The target is a YhcH/YjgK/YiaL family protein from Bacillaceae.

Target sequence: MIVNHISQYNSYKGINEKFDKAFEYIQNTNVDHLEPGSYELEGEELFLNVVEYETKNAEERVWESHKKYIDIQIILEGKEFIGYELFDRMTIKEDYNEENDIYFLEGNLQSRVLLQKGDFIICYPQDAHMAGMMVNGQEKVRKAVFKVKL

Starting nanobody, numbered sequentially along the chain: QVQLQESGGGLVQAGGSLRLSCTVSGRLLINNNLGWFRQAAGKGREFVAAMDWSSGKAYHTDSVKGRFTISKDSAKNTMYLQMNSLKPEDTAVYYCAHLVGGSLKLGNFEVLNWGQGTQVTVSS

Folding the sequences together gives this model.
Amino acid sequence: MIVNHISQYNSYKGINEKFDKAFEYIQNTNVDHLEPGSYELEGEELFLNVVEYETKNAEERVWESHKKYIDIQIILEGKEFIGYELFDRMTIKEDYNEENDIYFLEGNLQSRVLLQKGDFIICYPQDAHMAGMMVNGQEKVRKAVFKVKL
Amino acid sequence: QVQLQESGGGLVQAGGSLRLSCTVSGRLLINNNLGWFRQAAGKGREFVAAMDWSSGKAYHTDSVKGRFTISKDSAKNTMYLQMNSLKPEDTAVYYCAHLVGGSLKLGNFEVLNWGQGTQVTVSS
Repeated sequence: MIVNHISQYNSYKGINEKFDKAFEYIQNTNVDHLEPGSYELEGEELFLNVVEYETKNAEERVWESHKKYIDIQIILEGKEFIGYELFDRMTIKEDYNEENDIYFLEGNLQSRVLLQKGDFIICYPQDAHMAGMMVNGQEKVRKAVFKVKL
Repeated sequence: QVQLQESGGGLVQAGGSLRLSCTVSGRLLINNNLGWFRQAAGKGREFVAAMDWSSGKAYHTDSVKGRFTISKDSAKNTMYLQMNSLKPEDTAVYYCAHLVGGSLKLGNFEVLNWGQGTQVTVSS
């Protein structure tokens, strides 16, 4: 799991070529005009979902993890808390769905980070996460979610 | 990139049936889920049914379970909503939606794109 601001991405350059491509895309794009939708950068190997939603209480959110893809989540507008826990500390709530590349999990919310505009988190398969939690009440979040195939 | 076009709405008497269609254009990637929502006058949009596009597994909200059936024709790139035993409270604008993330079972998904909607009116 990696958490930082996009201005600090050069410290992580070279870890994965597709990470470098994703961050180059977001830095060369006017994020204020990046609308919700699905965008292919490299077919199924690298693509982007831009999502928009209202933040909610933790009780209304779900723990998830992925097996085939790495998540790069970048806040474009608004703010949220994202919970983190090691997958091995979680209980499986719904077994792996291969078509959607997703586990649904249960566990305690022990660790969370605040993500604001330009903050990112990279979640590997071992990084269970619960996104979309409200900070100071319900607000709209617009978020870029890059999917990087392993 | 994905575009959605609904059709099949109209006026029907209570107890009748309608079949809605949603034609999909563009490429559906991993997490290819499609669904139906409806909006009655003066209310918010509510979830009706969703389908995992690749497996065809379907989920329906409790109020329509047993009366409505979601299905697909992959050759025509079309999703359907068969609505039987219609009631006046089913009157709404019905929207096709492209869904990503979350669980269809748990209802924790996000909508990437909406169709234009089709009116269904059920008279007594």

Every structure and effect on binding here is computed rather than measured.

## Variant 1: R27Y and D52R

The modeled pair R27Y and D52R appears to impair binding severely. In the starting design, the first incumbent, CDR1 Arg27 forms a salt bridge with target Glu40. CDR2 Asp52 hydrogen-bonds to target Asn100 but sits near the like-charged Glu99. Arginine might seem a better neighbor for Glu99, yet the variant cannot be placed reliably, and neither substitution can be blamed individually.

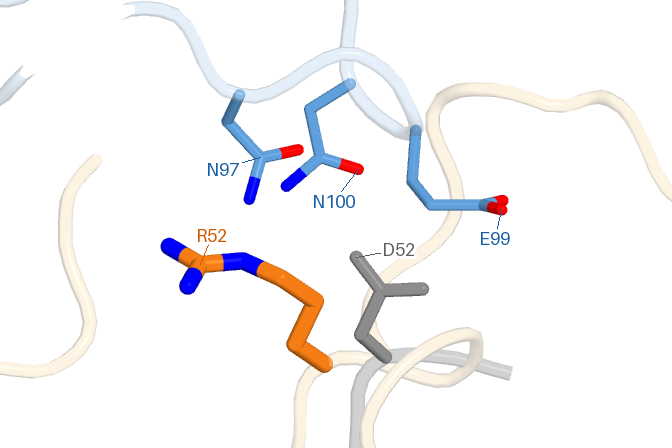
D52R near target Asn97, Glu99 and Asn100, with the old side chain gray, the new one orange and target residues blue. Throughout, dashed lines are the polar contacts of just the one model drawn; the text counts only contacts that most of the models share.

## Variant 2: E110D

Variant E110D shows essentially no change in predicted affinity. CDR3 Glu110 rests against target Tyr53 and pairs with Arg61, whereas the shorter aspartate only grazes target Val51 and Tyr53. That salt bridge seems dispensable. The incumbent stays.

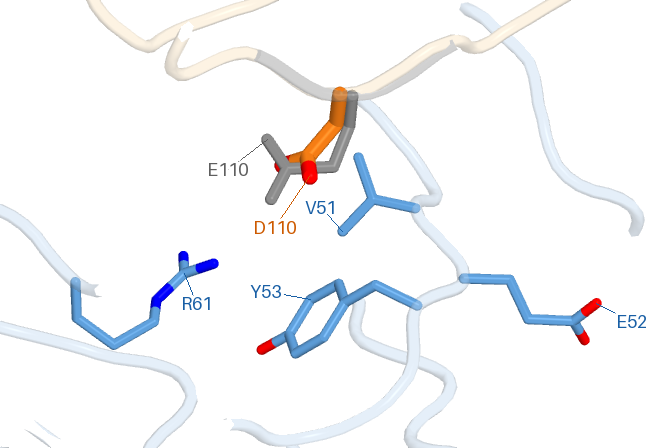
E110D with target Val51, Glu52, Tyr53 and Arg61.

## Variant 3: V100H and L112Q

With V100H and L112Q, both in CDR3, predicted affinity holds about steady. Val100 only brushes target Asn49 and Val51, while histidine packs against both and hydrogen-bonds to Asn49. Gln112 keeps leucine's contact with target Val51 but loses Gly37. Hydrogen bonds also come and go elsewhere, so gains and losses may cancel. Neither substitution is kept.

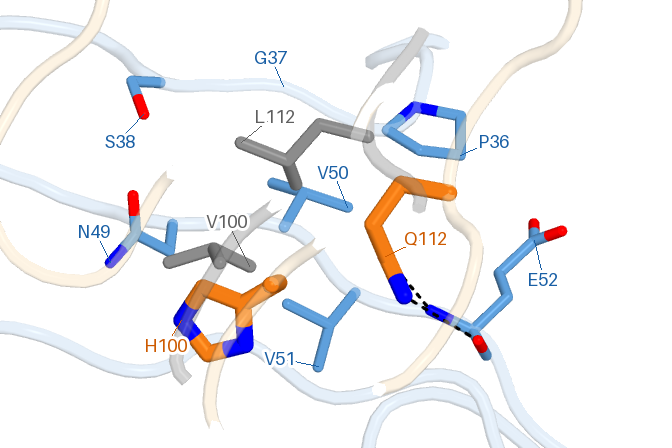
L112Q and V100H with target Gly37, Asn49, Val51 and their neighbors.

## Variant 4: I30A

For I30A, the computed verdict is a loss. CDR1 Ile30 lies against target Phe47, Tyr69, Glu99 and Asp101. Alanine yields no trustworthy pose, perhaps because a methyl group is too short to reach this partly aromatic, partly acidic patch.

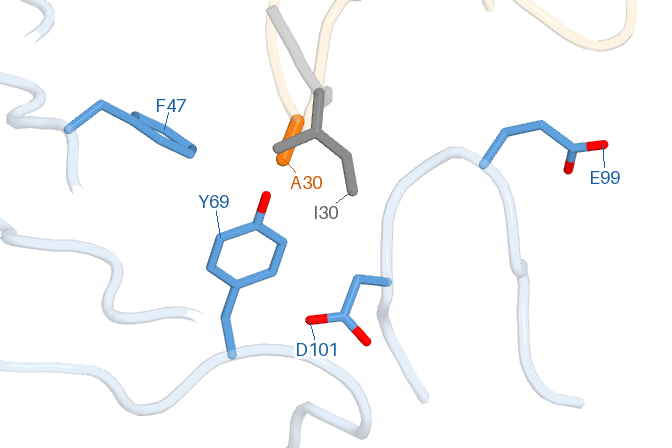
I30A with target Phe47, Tyr69, Glu99 and Asp101.

## Variant 5: S54R

S54R is predicted to bind better. CDR2 Ser54 packs against target Glu99. Arginine keeps that contact and adds a salt bridge to target Glu44, so a long, positive side chain plausibly suits these acidic loops. Binder Asp52 also no longer crowds target Glu99, though binder Asn108 loses its hydrogen bond to target Arg61. This becomes the incumbent.

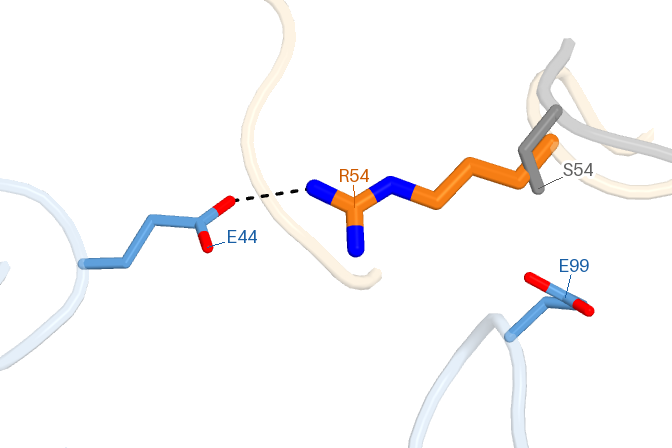
S54R with target Glu44 and Glu99.

## Variant 6: R27E

In the prediction, R27E falls far short of the incumbent. Binder Arg27 pairs with target Glu40, and the glutamate version has no dependable pose. Trading that attraction for likely repulsion is a reasonable explanation. The earlier tyrosine variant also removed the positive charge, although alongside another substitution.

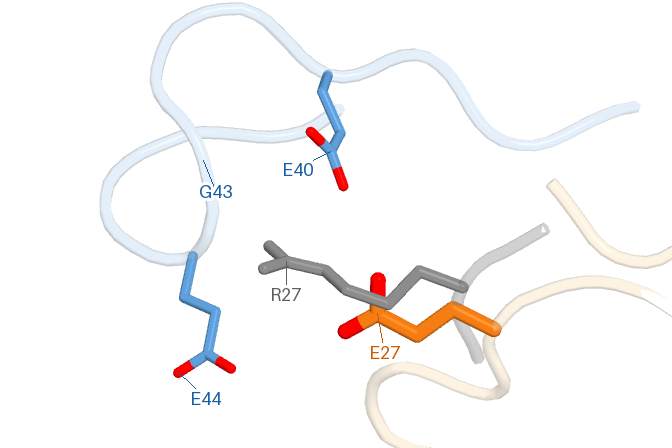
R27E with target Glu40, Gly43 and Glu44.

## Variant 7: I30N

Modeling I30N suggests enhanced binding. Binder Ile30 packs against target Phe47, Tyr69, Glu99 and Asn100, while asparagine touches these only lightly, along with Asp101 and Lys147. Nearby, binder Arg27 gains packing on target Glu40 and a salt bridge to Glu44, and binder Leu29 also reaches Glu44. Some contacts with target Asn100 and Asn49 disappear.

The benefit may come from CDR1 settling differently, with asparagine offering polarity plus a reach that alanine lacks. I30N joins S54R in the incumbent.

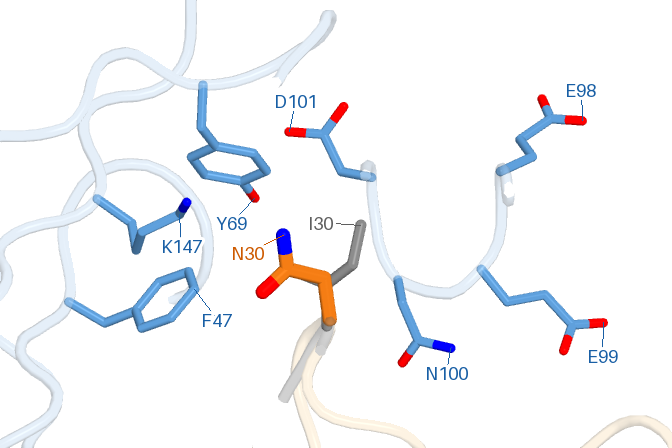
I30N with target Phe47, Tyr69, Glu98 through Asp101, and Lys147.

## Variant 8: G102M and L106F

The CDR3 variant with G102M and L106F shows a large loss in predicted affinity. Gly102 skims target Phe104, and methionine adds only faint contact with target Asn100 and Ile102. Phe106 keeps leucine's contact with target Phe104 but trades Glu94 for Lys93.

In CDR1, Arg27 and Leu29 lose packing on target Glu40 and Glu44, respectively, and Asn32 loses its hydrogen bond to the target's Glu99 backbone. The extra bulk may shift the whole binder.

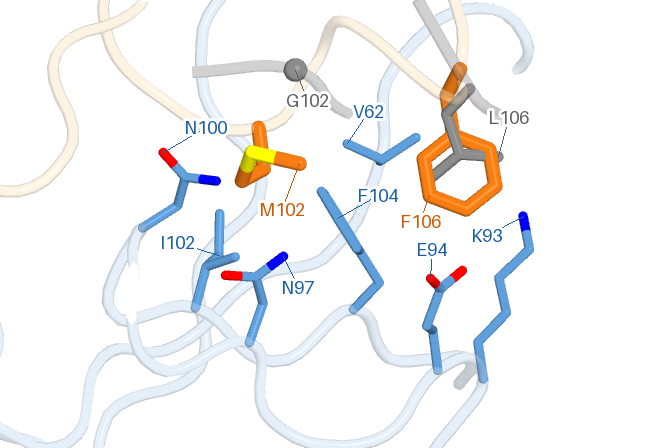
L106F and G102M with target residues including Lys93, Glu94, Ile102 and Phe104.

## Variant 9: S103N

For S103N, predicted affinity declines sharply. Serine and asparagine at this CDR3 position both hydrogen-bond to target Glu94 and pack against Phe104, so local contacts do not explain the result. Farther away, binder Arg27 loses its packing on target Glu40 and its bridge to Glu44, and binder Leu29 leaves Glu44. The larger side chain may be disturbing how CDR1 sits.

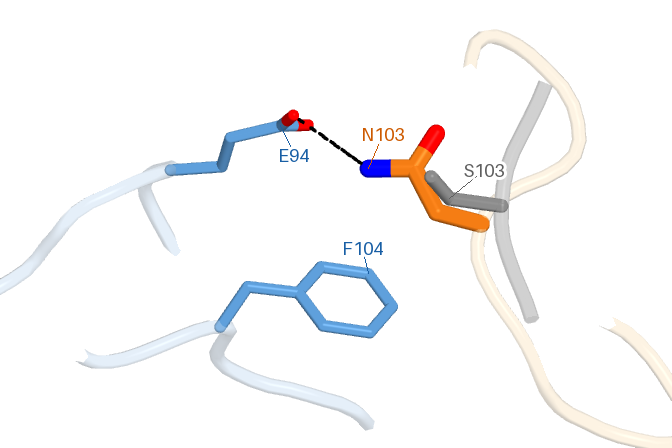
S103N with target Glu94 and Phe104.

## Variant 10: L29F and L112M

L29F with L112M gets a computed verdict of heavy loss. CDR1 Leu29 nestles against target Glu40, Glu44 and Phe47. CDR3 Leu112 packs against target Gly37 and Asn49, with a backbone-to-backbone hydrogen bond to Gly37. Both replacements remain hydrophobic, yet no convincing pose emerges. Shape may therefore matter at one or both sites.

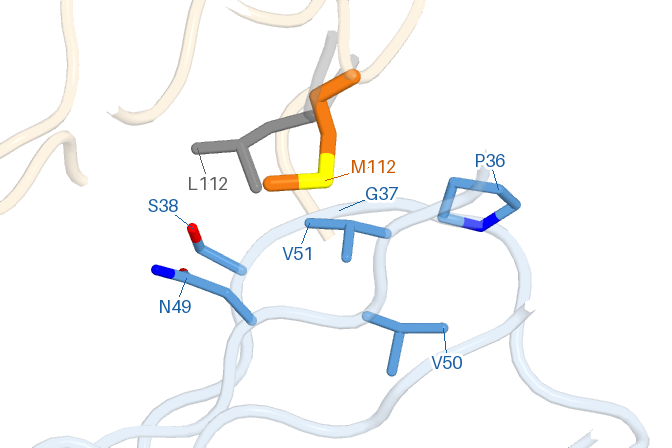
L112M with target Pro36 through Ser38 and Asn49 through Val51.

## Variant 11: N30M and S103N

N30M with S103N is predicted to bind far worse. Binder Met30 packs against target Phe47 and Tyr69 but gives up asparagine's light polar contacts. Binder Asn103 keeps serine's contacts with target Glu94 and Phe104, and CDR1 again loses packing on target Glu40 and Glu44. Since S103N alone is already very costly, this says little about methionine.

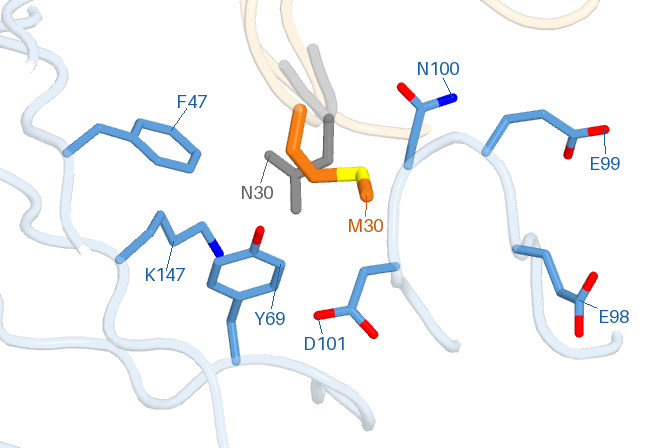
N30M with target Phe47, Tyr69, Glu98 through Asp101, and Lys147.

## Variant 12: L29D and N31K

The CDR1 pair L29D and N31K is expected to underperform the incumbent by a wide margin. Aspartate replaces the leucine lying against target Glu40, Glu44 and Phe47, while lysine replaces an asparagine hydrogen-bonded to target Asn49. The resulting pose is too uncertain to interpret. An acid beside glutamates is a plausible liability, but the lysine could contribute too.

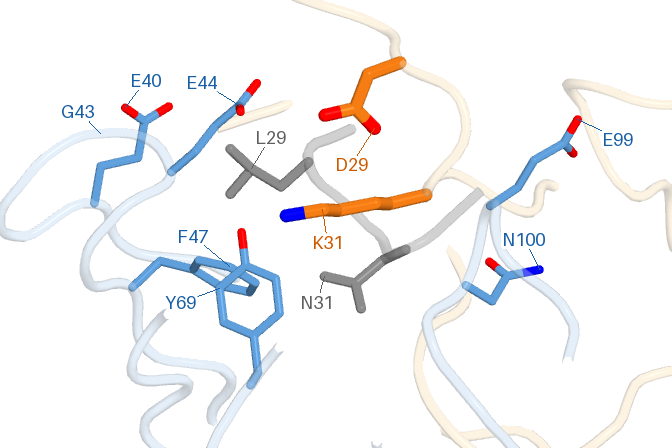
L29D and N31K laid onto the earlier design's pose, with target residues including Glu40, Glu44, Phe47 and Asn100.

## Variant 13: L29N and R54L

As modeled, L29N with R54L appears to weaken binding greatly. Binder Asn29 makes no lasting target contact, surrendering leucine's hold on Glu40, Glu44 and Phe47. Binder Leu54 merely grazes target Glu99, where arginine packs. With both sites loosened, the cost cannot be divided between them.

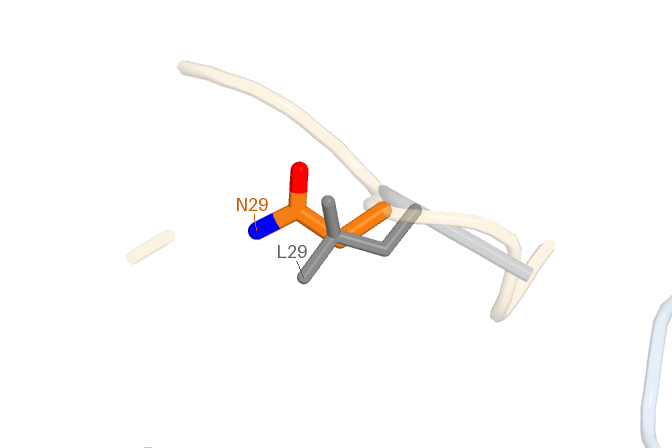
L29N, with the old binder laid onto the new pose and no target residue close enough to draw.

## Variant 14: N31G and N32Q

The CDR1 variant with N31G and N32Q shows a gain in predicted affinity. Asn31 hydrogen-bonds to target Asn49, while glycine only brushes target Glu99 and Asn100. Asn32 bonds to the target's Glu99 backbone and, through its own backbone, to Asn100. The longer Gln32 instead hydrogen-bonds to target Ser38 and Asn49, and glycine's flexibility may permit this handover.

Binder Gln1 and Asn33 gain hydrogen bonds to the target's Ser38 backbone and Asn100, respectively, and binder Arg54 regains its bridge to target Glu44. Binder Arg27 loses its own Glu44 bridge and its packing on Glu40, and binder Glu110 loses its bridge to target Arg61. The pair enters the incumbent and shares the credit.

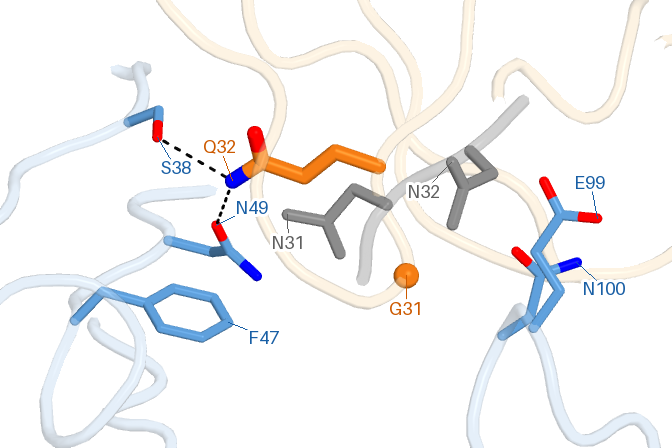
N32Q and N31G with target Ser38, Phe47, Asn49, Glu99 and Asn100.

## Variant 15: K105E

With K105E, predicted affinity stays roughly level. CDR3 Lys105 has no persistent target contact. Glutamate lands near the like-charged target Glu94 at little apparent cost, perhaps because the position is peripheral. The incumbent stays.

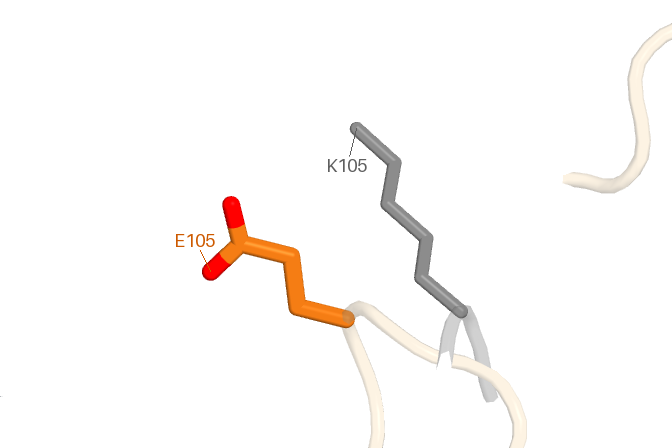
K105E, with the old binder laid onto the new pose and no target residue near enough to show.

## The overall best design

Variant 14, carrying I30N, N31G, N32Q and S54R, has a confidently modeled interface and is predicted to bind far better than the start.

Final sequence: QVQLQESGGGLVQAGGSLRLSCTVSGRLLNGQNLGWFRQAAGKGREFVAAMDWRSGKAYHTDSVKGRFTISKDSAKNTMYLQMNSLKPEDTAVYYCAHLVGGSLKLGNFEVLNWGQGTQVTVSS

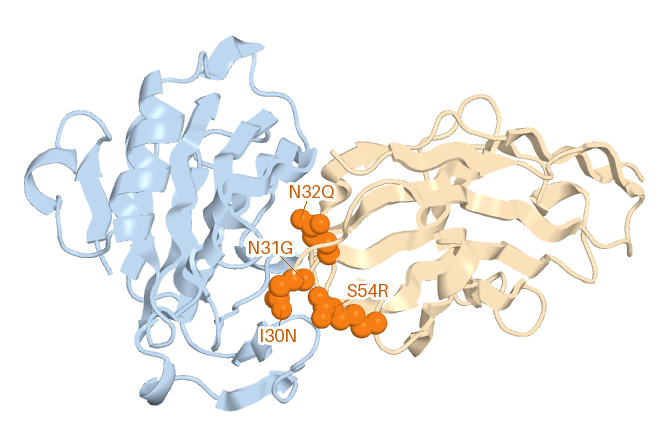
The whole final complex, with the target pale blue, the binder pale orange and side chains that differ from the start as orange spheres.

## What this target wants

The predictions favor positive charge facing the target's acidic residues, with binder Arg27 at Glu40 and Arg54 at Glu44 and Glu99. In CDR1, they favor Leu29 against target Glu40 and Phe47, and a medium-sized polar Asn30 by target Phe47 and Tyr69. They also favor the flexible Gly31 together with Gln32, whose amide reaches target Ser38 and Asn49.

In the final model, binder Asn33 and Asp52 hydrogen-bond to target Asn100, and binder Ser55 to target Glu99. CDR3 contributes a small Ser103 against target Phe104 and Leu112 against target Gly37 and Asn49. Binder positions 105 and 110 appear more tolerant.

The predictions argue against glutamate at binder position 27, alanine at 30 and asparagine at 103. Replacing Leu29 or adding bulk at 102 and 106 also looks risky, though that evidence comes only from paired substitutions.